Q: The target is a MarR family winged helix-turn-helix transcriptional regulator from Actinomycetes: MVPLVDAVGTAAPNLQENSMPSRSQEPLDAEDLLLWRSLGRLVQRLPRALDNAMLRTSGLTMTEFSVLEALADADDHAMRVTDLAREVGLSHSRVSRVIDDLAARGWCGRSRDAQDGRAALALLTEAGEAEAKKAGEHHLRLARERVLAHVRPEDRAVLIAALSAIADSNET

The starting design is an 82-residue minibinder: PSPPPSPLFILALGWHLEGVVEDADGGEDEDDRRRRAAAILEAARRAPSTEEFLEALDAAGDDPIARQAELFHWFYNYHSRR

The predicted pose of the binder on its target:
Amino acid sequence: MVPLVDAVGTAAPNLQENSMPSRSQEPLDAEDLLLWRSLGRLVQRLPRALDNAMLRTSGLTMTEFSVLEALADADDHAMRVTDLAREVGLSHSRVSRVIDDLAARGWCGRSRDAQDGRAALALLTEAGEAEAKKAGEHHLRLARERVLAHVRPEDRAVLIAALSAIADSNET
Amino acid sequence: PSPPPSPLFILALGWHLEGVVEDADGGEDEDDRRRRAAAILEAARRAPSTEEFLEALDAAGDDPIARQAELFHWFYNYHSRR
Repeated sequence: MVPLVDAVGTAAPNLQENSMPSRSQEPLDAEDLLLWRSLGRLVQRLPRALDNAMLRTSGLTMTEFSVLEALADADDHAMRVTDLAREVGLSHSRVSRVIDDLAARGWCGRSRDAQDGRAALALLTEAGEAEAKKAGEHHLRLARERVLAHVRPEDRAVLIAALSAIADSNET
Repeated sequence: PSPPPSPLFILALGWHLEGVVEDADGGEDEDDRRRRAAAILEAARRAPSTEEFLEALDAAGDDPIARQAELFHWFYNYHSRR
């Protein structure tokens, strides 16, 4: 079995172009290696664990929840489908199918934009609004239980700073 | 047009998909799952934009590896939007 990525940056084929430049080309020391592997394990496990838990507690995938949440946050609980796709980070085709699935449950609808008759709108029904609120409560509970409860108050500022620095230095 | 997938995103996606390959239900050839995950990573590396990468994922239909890559892309970007 060949891993796709290992903890020291050697992975499935062709990562040489994406290798971290090394100050000395030396191996990571034990503490840095442990940190690197811990980050990898978190990235590997957390998105799937949260999606599975969300599905079990609310009957929604995280993607479906994201669409409801975006519509609930939008003015008049409506968005152009193209803007919704951009907002939730999905392809237009994928968002259209999610909207149709949610509409079959009575939570979403479609219409034309009154100000631009060519634009398709996705909109949230009253039942969808109630579902978005309920699912949002479940989502916050999961965030607390699976992540936030495990971070001591005294560690939060340092962790925020470290994660922000990593994210900022890799932003495009 | 959206930027191409970033090197950090691609690295993190690889970590996520490794877990997906290892944790999949029995019955499927693990080597085949691994090849499909590698193909998705290569698509991310080659895509000229994030939109084209997402379209490539959508074209894979019900492939569970592609659906997990879509989930990871959502997760990676959710907190940058909020």

Where do they meet?

A: Binder helices 1 and 4 cover a largely hydrophobic patch around target V43 and P47, beside R48. Helix 4 also reaches target M62, S66 and E69, and joins helix 3 near target L90, R94 and R97. Helix 2 lies by the target's N-terminus. Every structure and binding outcome here comes from prediction, not measurement.

Q: The first step makes the binder mutations L54I and R82S. L54, in helix 3, rests on target L90, and the terminal R82 forms a salt bridge with target E87. Is the variant likely to gain or lose affinity?

A: Likely neither; predicted affinity holds, so the starting design stays as the baseline, the best design so far. I54 touches target L90 and S91, while S82 has no lasting partner. The terminal salt bridge seems dispensable.

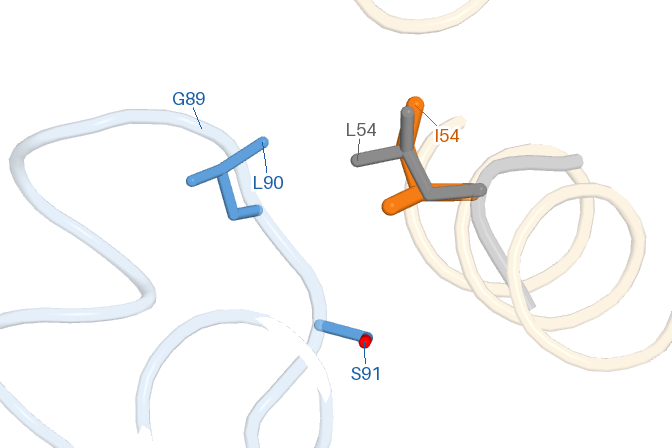
L54I beside target G89, L90 and S91, with the old side chain gray, the new one orange and target residues blue. Dashes in these pictures mark polar contacts in a single prediction; the text counts only contacts that most of the models share.

Q: Binder D23, in helix 1, pairs with target R48. How would you characterise the effect of D23E?

A: Neutral: modelled binding is about unaltered, and the baseline stands. E23 keeps the salt bridge and also lies against R48, so either acid apparently reaches the arginine.

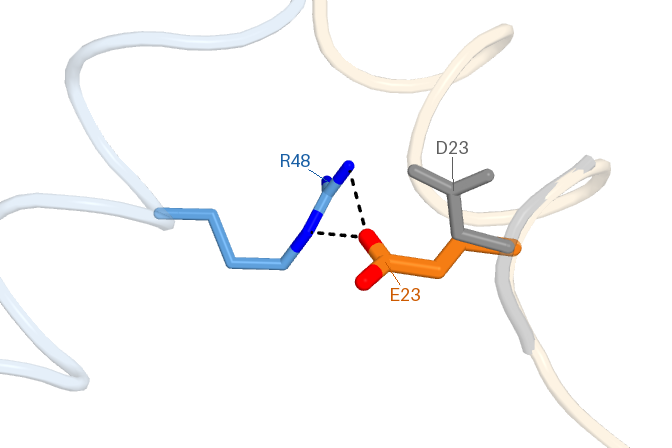
D23E beside target R48.

Q: Next come E18D, F72R and R81V. In helix 1, E18 touches target P3 and L4 and hydrogen-bonds to the V5 backbone. In helix 4, F72 covers target V43 and P47, while R81 has no steady partner. Should this keep, gain or lose binding?

A: It is predicted to lose a great deal and is dropped. The binder cannot be placed reliably, so there are no new contacts to read. A charged arginine on the hydrophobic patch is a plausible cause, but the three mutations are not separated.

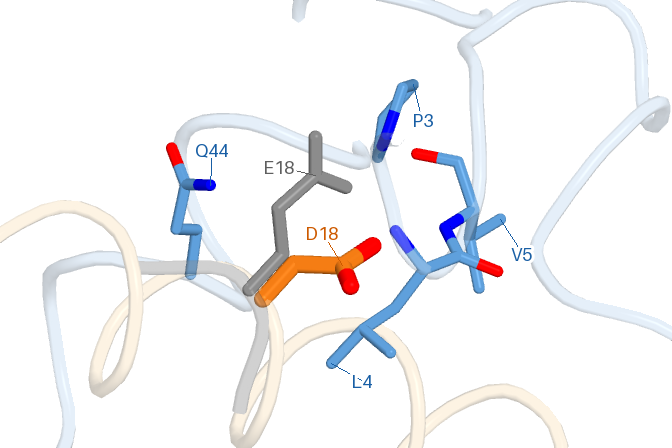
E18D laid onto the earlier design's pose, with target P3, L4, V5 and Q44.

Q: Binder D58, in helix 3, forms a salt bridge with target R97. Does D58R leave binding better or worse?

A: Far worse in the prediction, with no trustworthy placement, so D58 stays. Reversing the charge probably replaces attraction with repulsion near target R94 and R97.

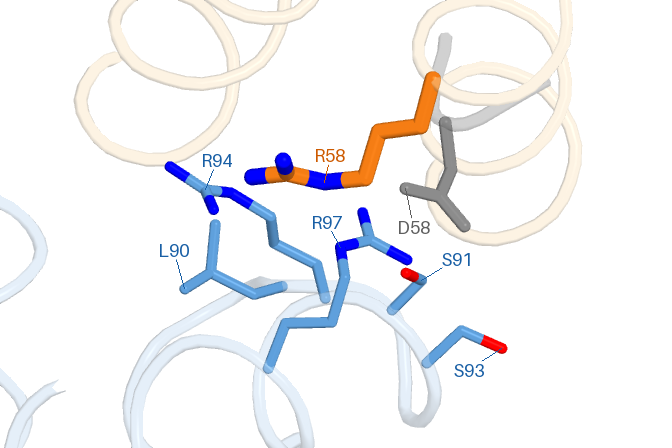
D58R laid onto the earlier design's pose, with target L90, S91, S93, R94 and R97.

Q: Take A38K, L71M and R81K. A38, in helix 2, grazes target L4; in helix 4, L71 lies against target D51 and R81 lacks a partner. Is this a poorer binder than the baseline?

A: No, it is predicted to be equivalent, and is not carried forward. M71 touches target P47 and D51, while K38 and K81 only brush target L4 and E87, respectively. Binder D58 and Q68 gain hydrogen bonds, and W74 loses its bond to target S66. Methionine seems a reasonable substitute for leucine here.

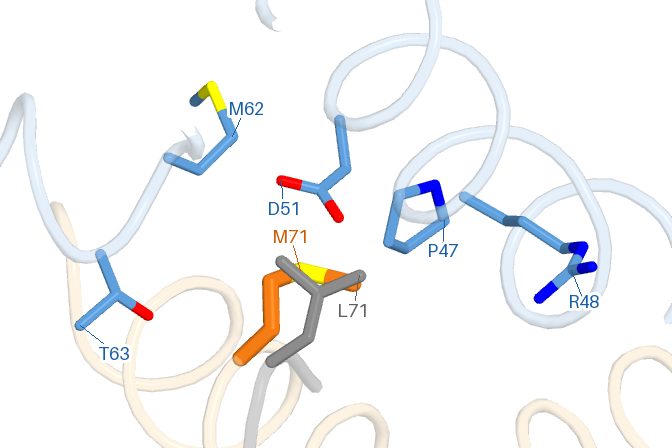
L71M among target P47, R48, D51, M62 and T63.

Q: In helix 2, E30 and R34 both touch target M1, and R34 hydrogen-bonds to the backbone of target V2. Are E30D and R34K a help, a hindrance or neither?

A: Neither, really, for computed binding, and the baseline is unchanged. Both new residues let go of the target, and binder E18 and A37 come away from target L4. The target's N-terminus probably contributes little.

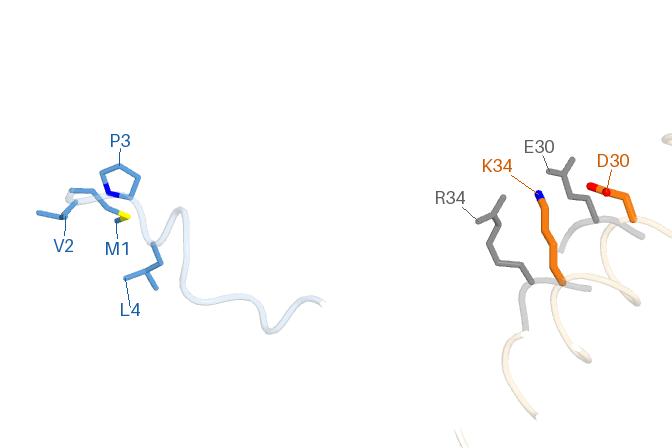
R34K and E30D near target M1, V2, P3 and L4.

Q: Binder H16, in helix 1, sits against target P47. Is H16Y likely to gain or lose affinity?

A: It is predicted to gain affinity and becomes the baseline. Y16 spans target Q44, P47 and R48. Its larger ring probably covers the proline and the neighbouring side chains more fully.

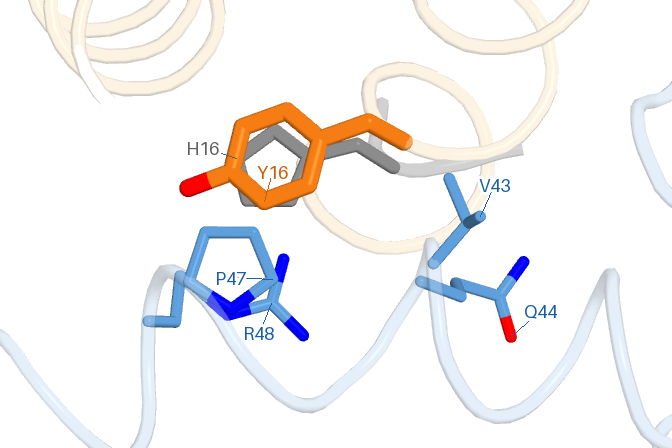
H16Y with target V43, Q44, P47 and R48.

Q: One turn away, binder A12 only just reaches target V43. What is the effect of A12L?

A: Favourable: modelled binding improves, and A12L joins the baseline. L12 nestles against V43, and the binder shifts, bringing Y16 onto target V43, R67 onto target R94 and L71 onto target R48. Leucine plausibly fills space that alanine leaves empty.

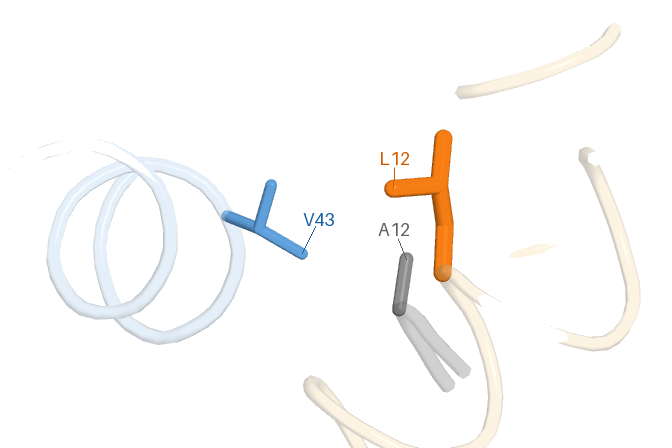
A12L beside target V43.

Q: Binder E55, in helix 3, skims target S91. Is E55L expected to keep, gain or lose binding?

A: It is expected to keep it, so the baseline stays. L55 still only skims S91, suggesting there is little here for a hydrophobic side chain to bury against.

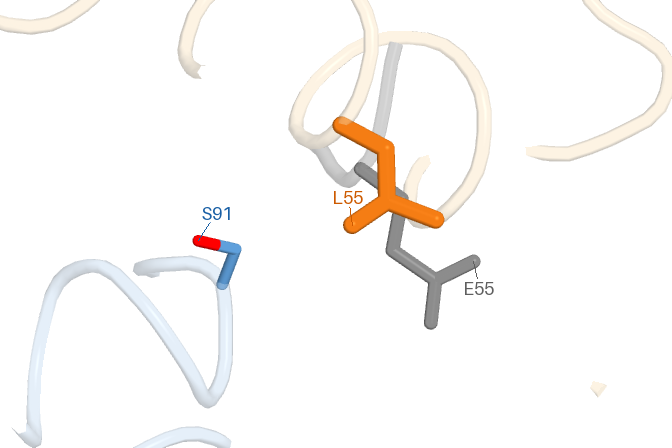
E55L beside target S91.

Q: Now W15L with F72L. W15, in helix 1, lies across target W36, L39, G40 and V43, its backbone hydrogen-bonded to target Q44. F72 covers target V43 and P47. Better or worse?

A: Better, by prediction, and both are carried forward. L15 keeps V43 and the backbone bond, while L72 hardly reaches P47. Binder P7 now meets target E171, L8 makes a backbone-to-backbone hydrogen bond with target N170, and R81 touches target E87. Smaller hydrophobic side chains may let the binder settle against the target's C-terminus, though neither mutation can be credited alone.

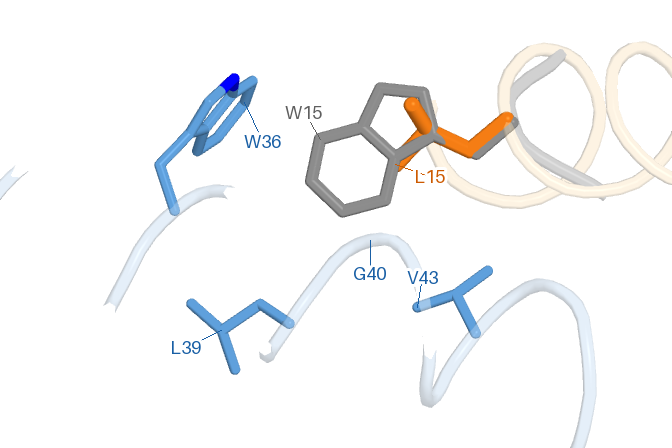
W15L with target W36, L39, G40 and V43.

Q: Binder P48 sits in a loop, with no stable target contact. Is the P48E variant a poorer binder?

A: No, it is modelled as an equivalent one, and the baseline is retained. E48 finds no partner either, which probably explains the indifference, although binder L15 slips off target V43.

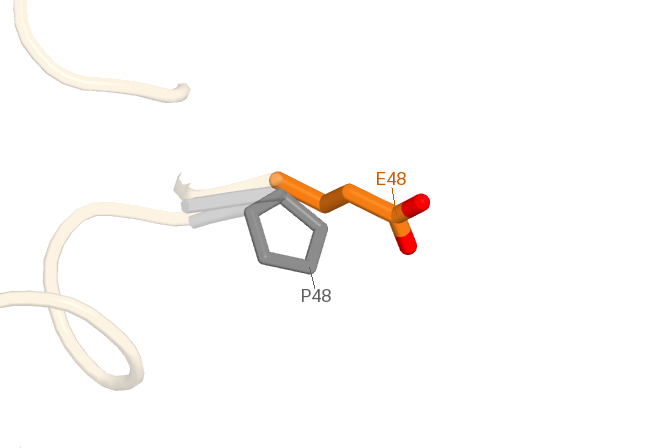
P48E, with no target residue close enough to draw.

Q: What is your verdict on E55R with N77P? E55 skims target S91, while N77, in helix 4, touches target G89 and hydrogen-bonds to the backbone of target E87.

A: A hindrance to predicted binding, so both are discarded. Neither new residue holds a contact, the binder shifts, and its H73 and W74 lose their hydrogen bonds to target G89 and S66. Proline, which lacks the backbone NH a helix uses, is the likelier culprit, but this step does not isolate it.

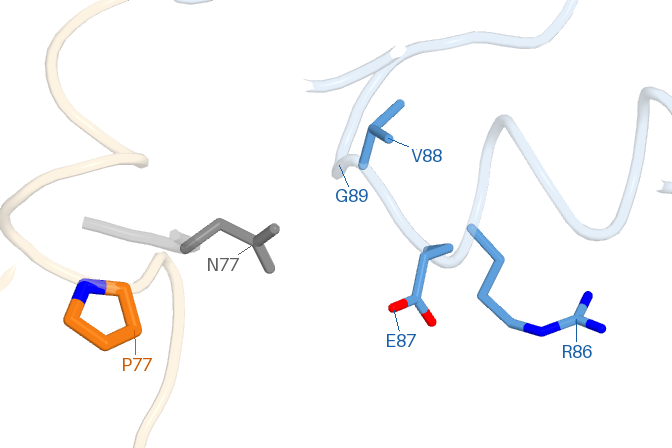
N77P near target R86, E87, V88 and G89.

Q: Binder L71 now rests on target R48 and D51. Is L71V likely to gain or lose affinity?

A: It is predicted to lose affinity, so leucine stays. V71 touches target P47 and D51 but no longer R48, and binder R81 leaves target E87. Since methionine is tolerated in an earlier step, the position may need more reach than valine has; valine also suits helices less well.

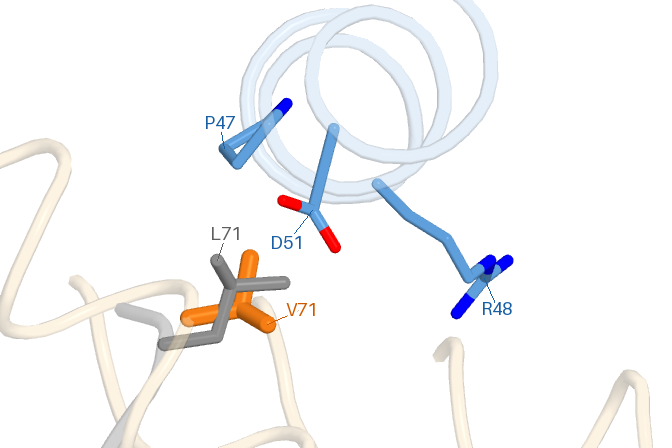
L71V with target P47, R48 and D51.

Q: Binder E70, in helix 4, leans on target L90 and R94, forming a salt bridge with the arginine. How does E70M affect binding?

A: Very unfavourably: computed binding suffers badly, and E70 is kept. M70 scarcely reaches L90 and the salt bridge is gone. Methionine is similar in length, so the missing negative charge is the probable cause.

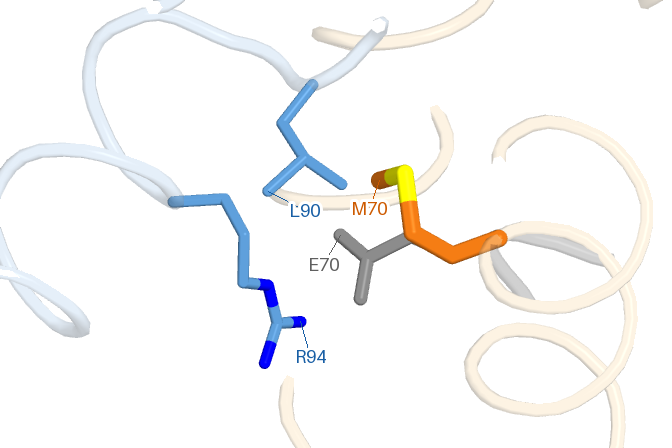
E70M beside target L90 and R94.

Q: Consider E22A, P48E and Q68Y. Neither E22, in helix 1, nor the loop's P48 has a regular partner; Q68, in helix 4, touches target R48. Should the variant keep, gain or lose binding?

A: It is expected to gain binding and becomes the baseline. Y68 lies against R48, while A22 and E48 hold no steady contact. Binder V20 also meets target R48, D58 hydrogen-bonds to target S93, and F75 reaches target M62. An aromatic ring against arginine is an attractive explanation, and P48E alone looks neutral, but E22A may contribute too.

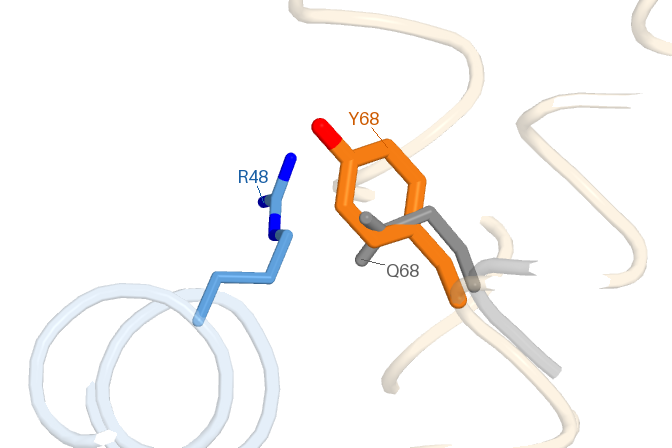
Q68Y beside target R48.

Q: Which design comes out best overall?

A: That one, predicted to bind far better than the start, with a confidently modelled interface. It carries A12L, W15L, H16Y, E22A, P48E, Q68Y and F72L: PSPPPSPLFILLLGLYLEGVVADADGGEDEDDRRRRAAAILEAARRAESTEEFLEALDAAGDDPIARYAELLHWFYNYHSRR

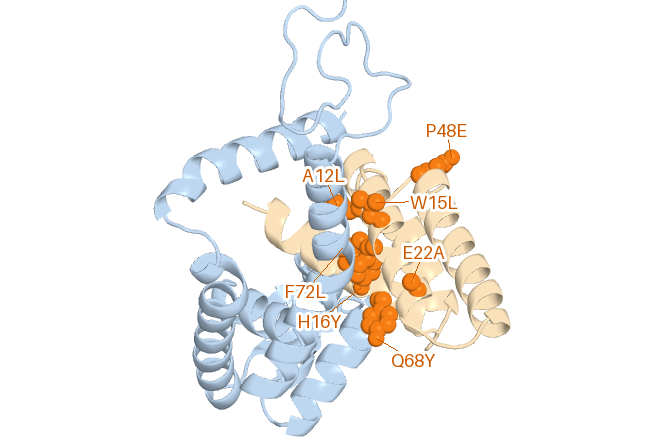
The final complex, with the target pale blue, the binder pale orange and side chains that differ from the start as orange spheres.

Q: What does this target want from a binder?

A: The predictions favour hydrophobic cover around target V43 and P47, with leucine at binder position 12 and tyrosine at 16. Bigger is not always preferred: leucines at 15 and 72, taken together, outdo the aromatics. Target R48 is surrounded by binder Y16, V20, Y68 and L71, with an acid at 23.

They also favour acids at binder 58 and 70, facing the basic stretch around target R94, and an unbroken helix 4 presenting H73, W74, F75, N77 and Y78. Contacts with the target's N-terminus and from binder position 82 look optional. They disfavour a positive charge at 58, an uncharged replacement at 70 and a short, branched residue at 71, and, less certainly, arginine at 72 or proline at 77.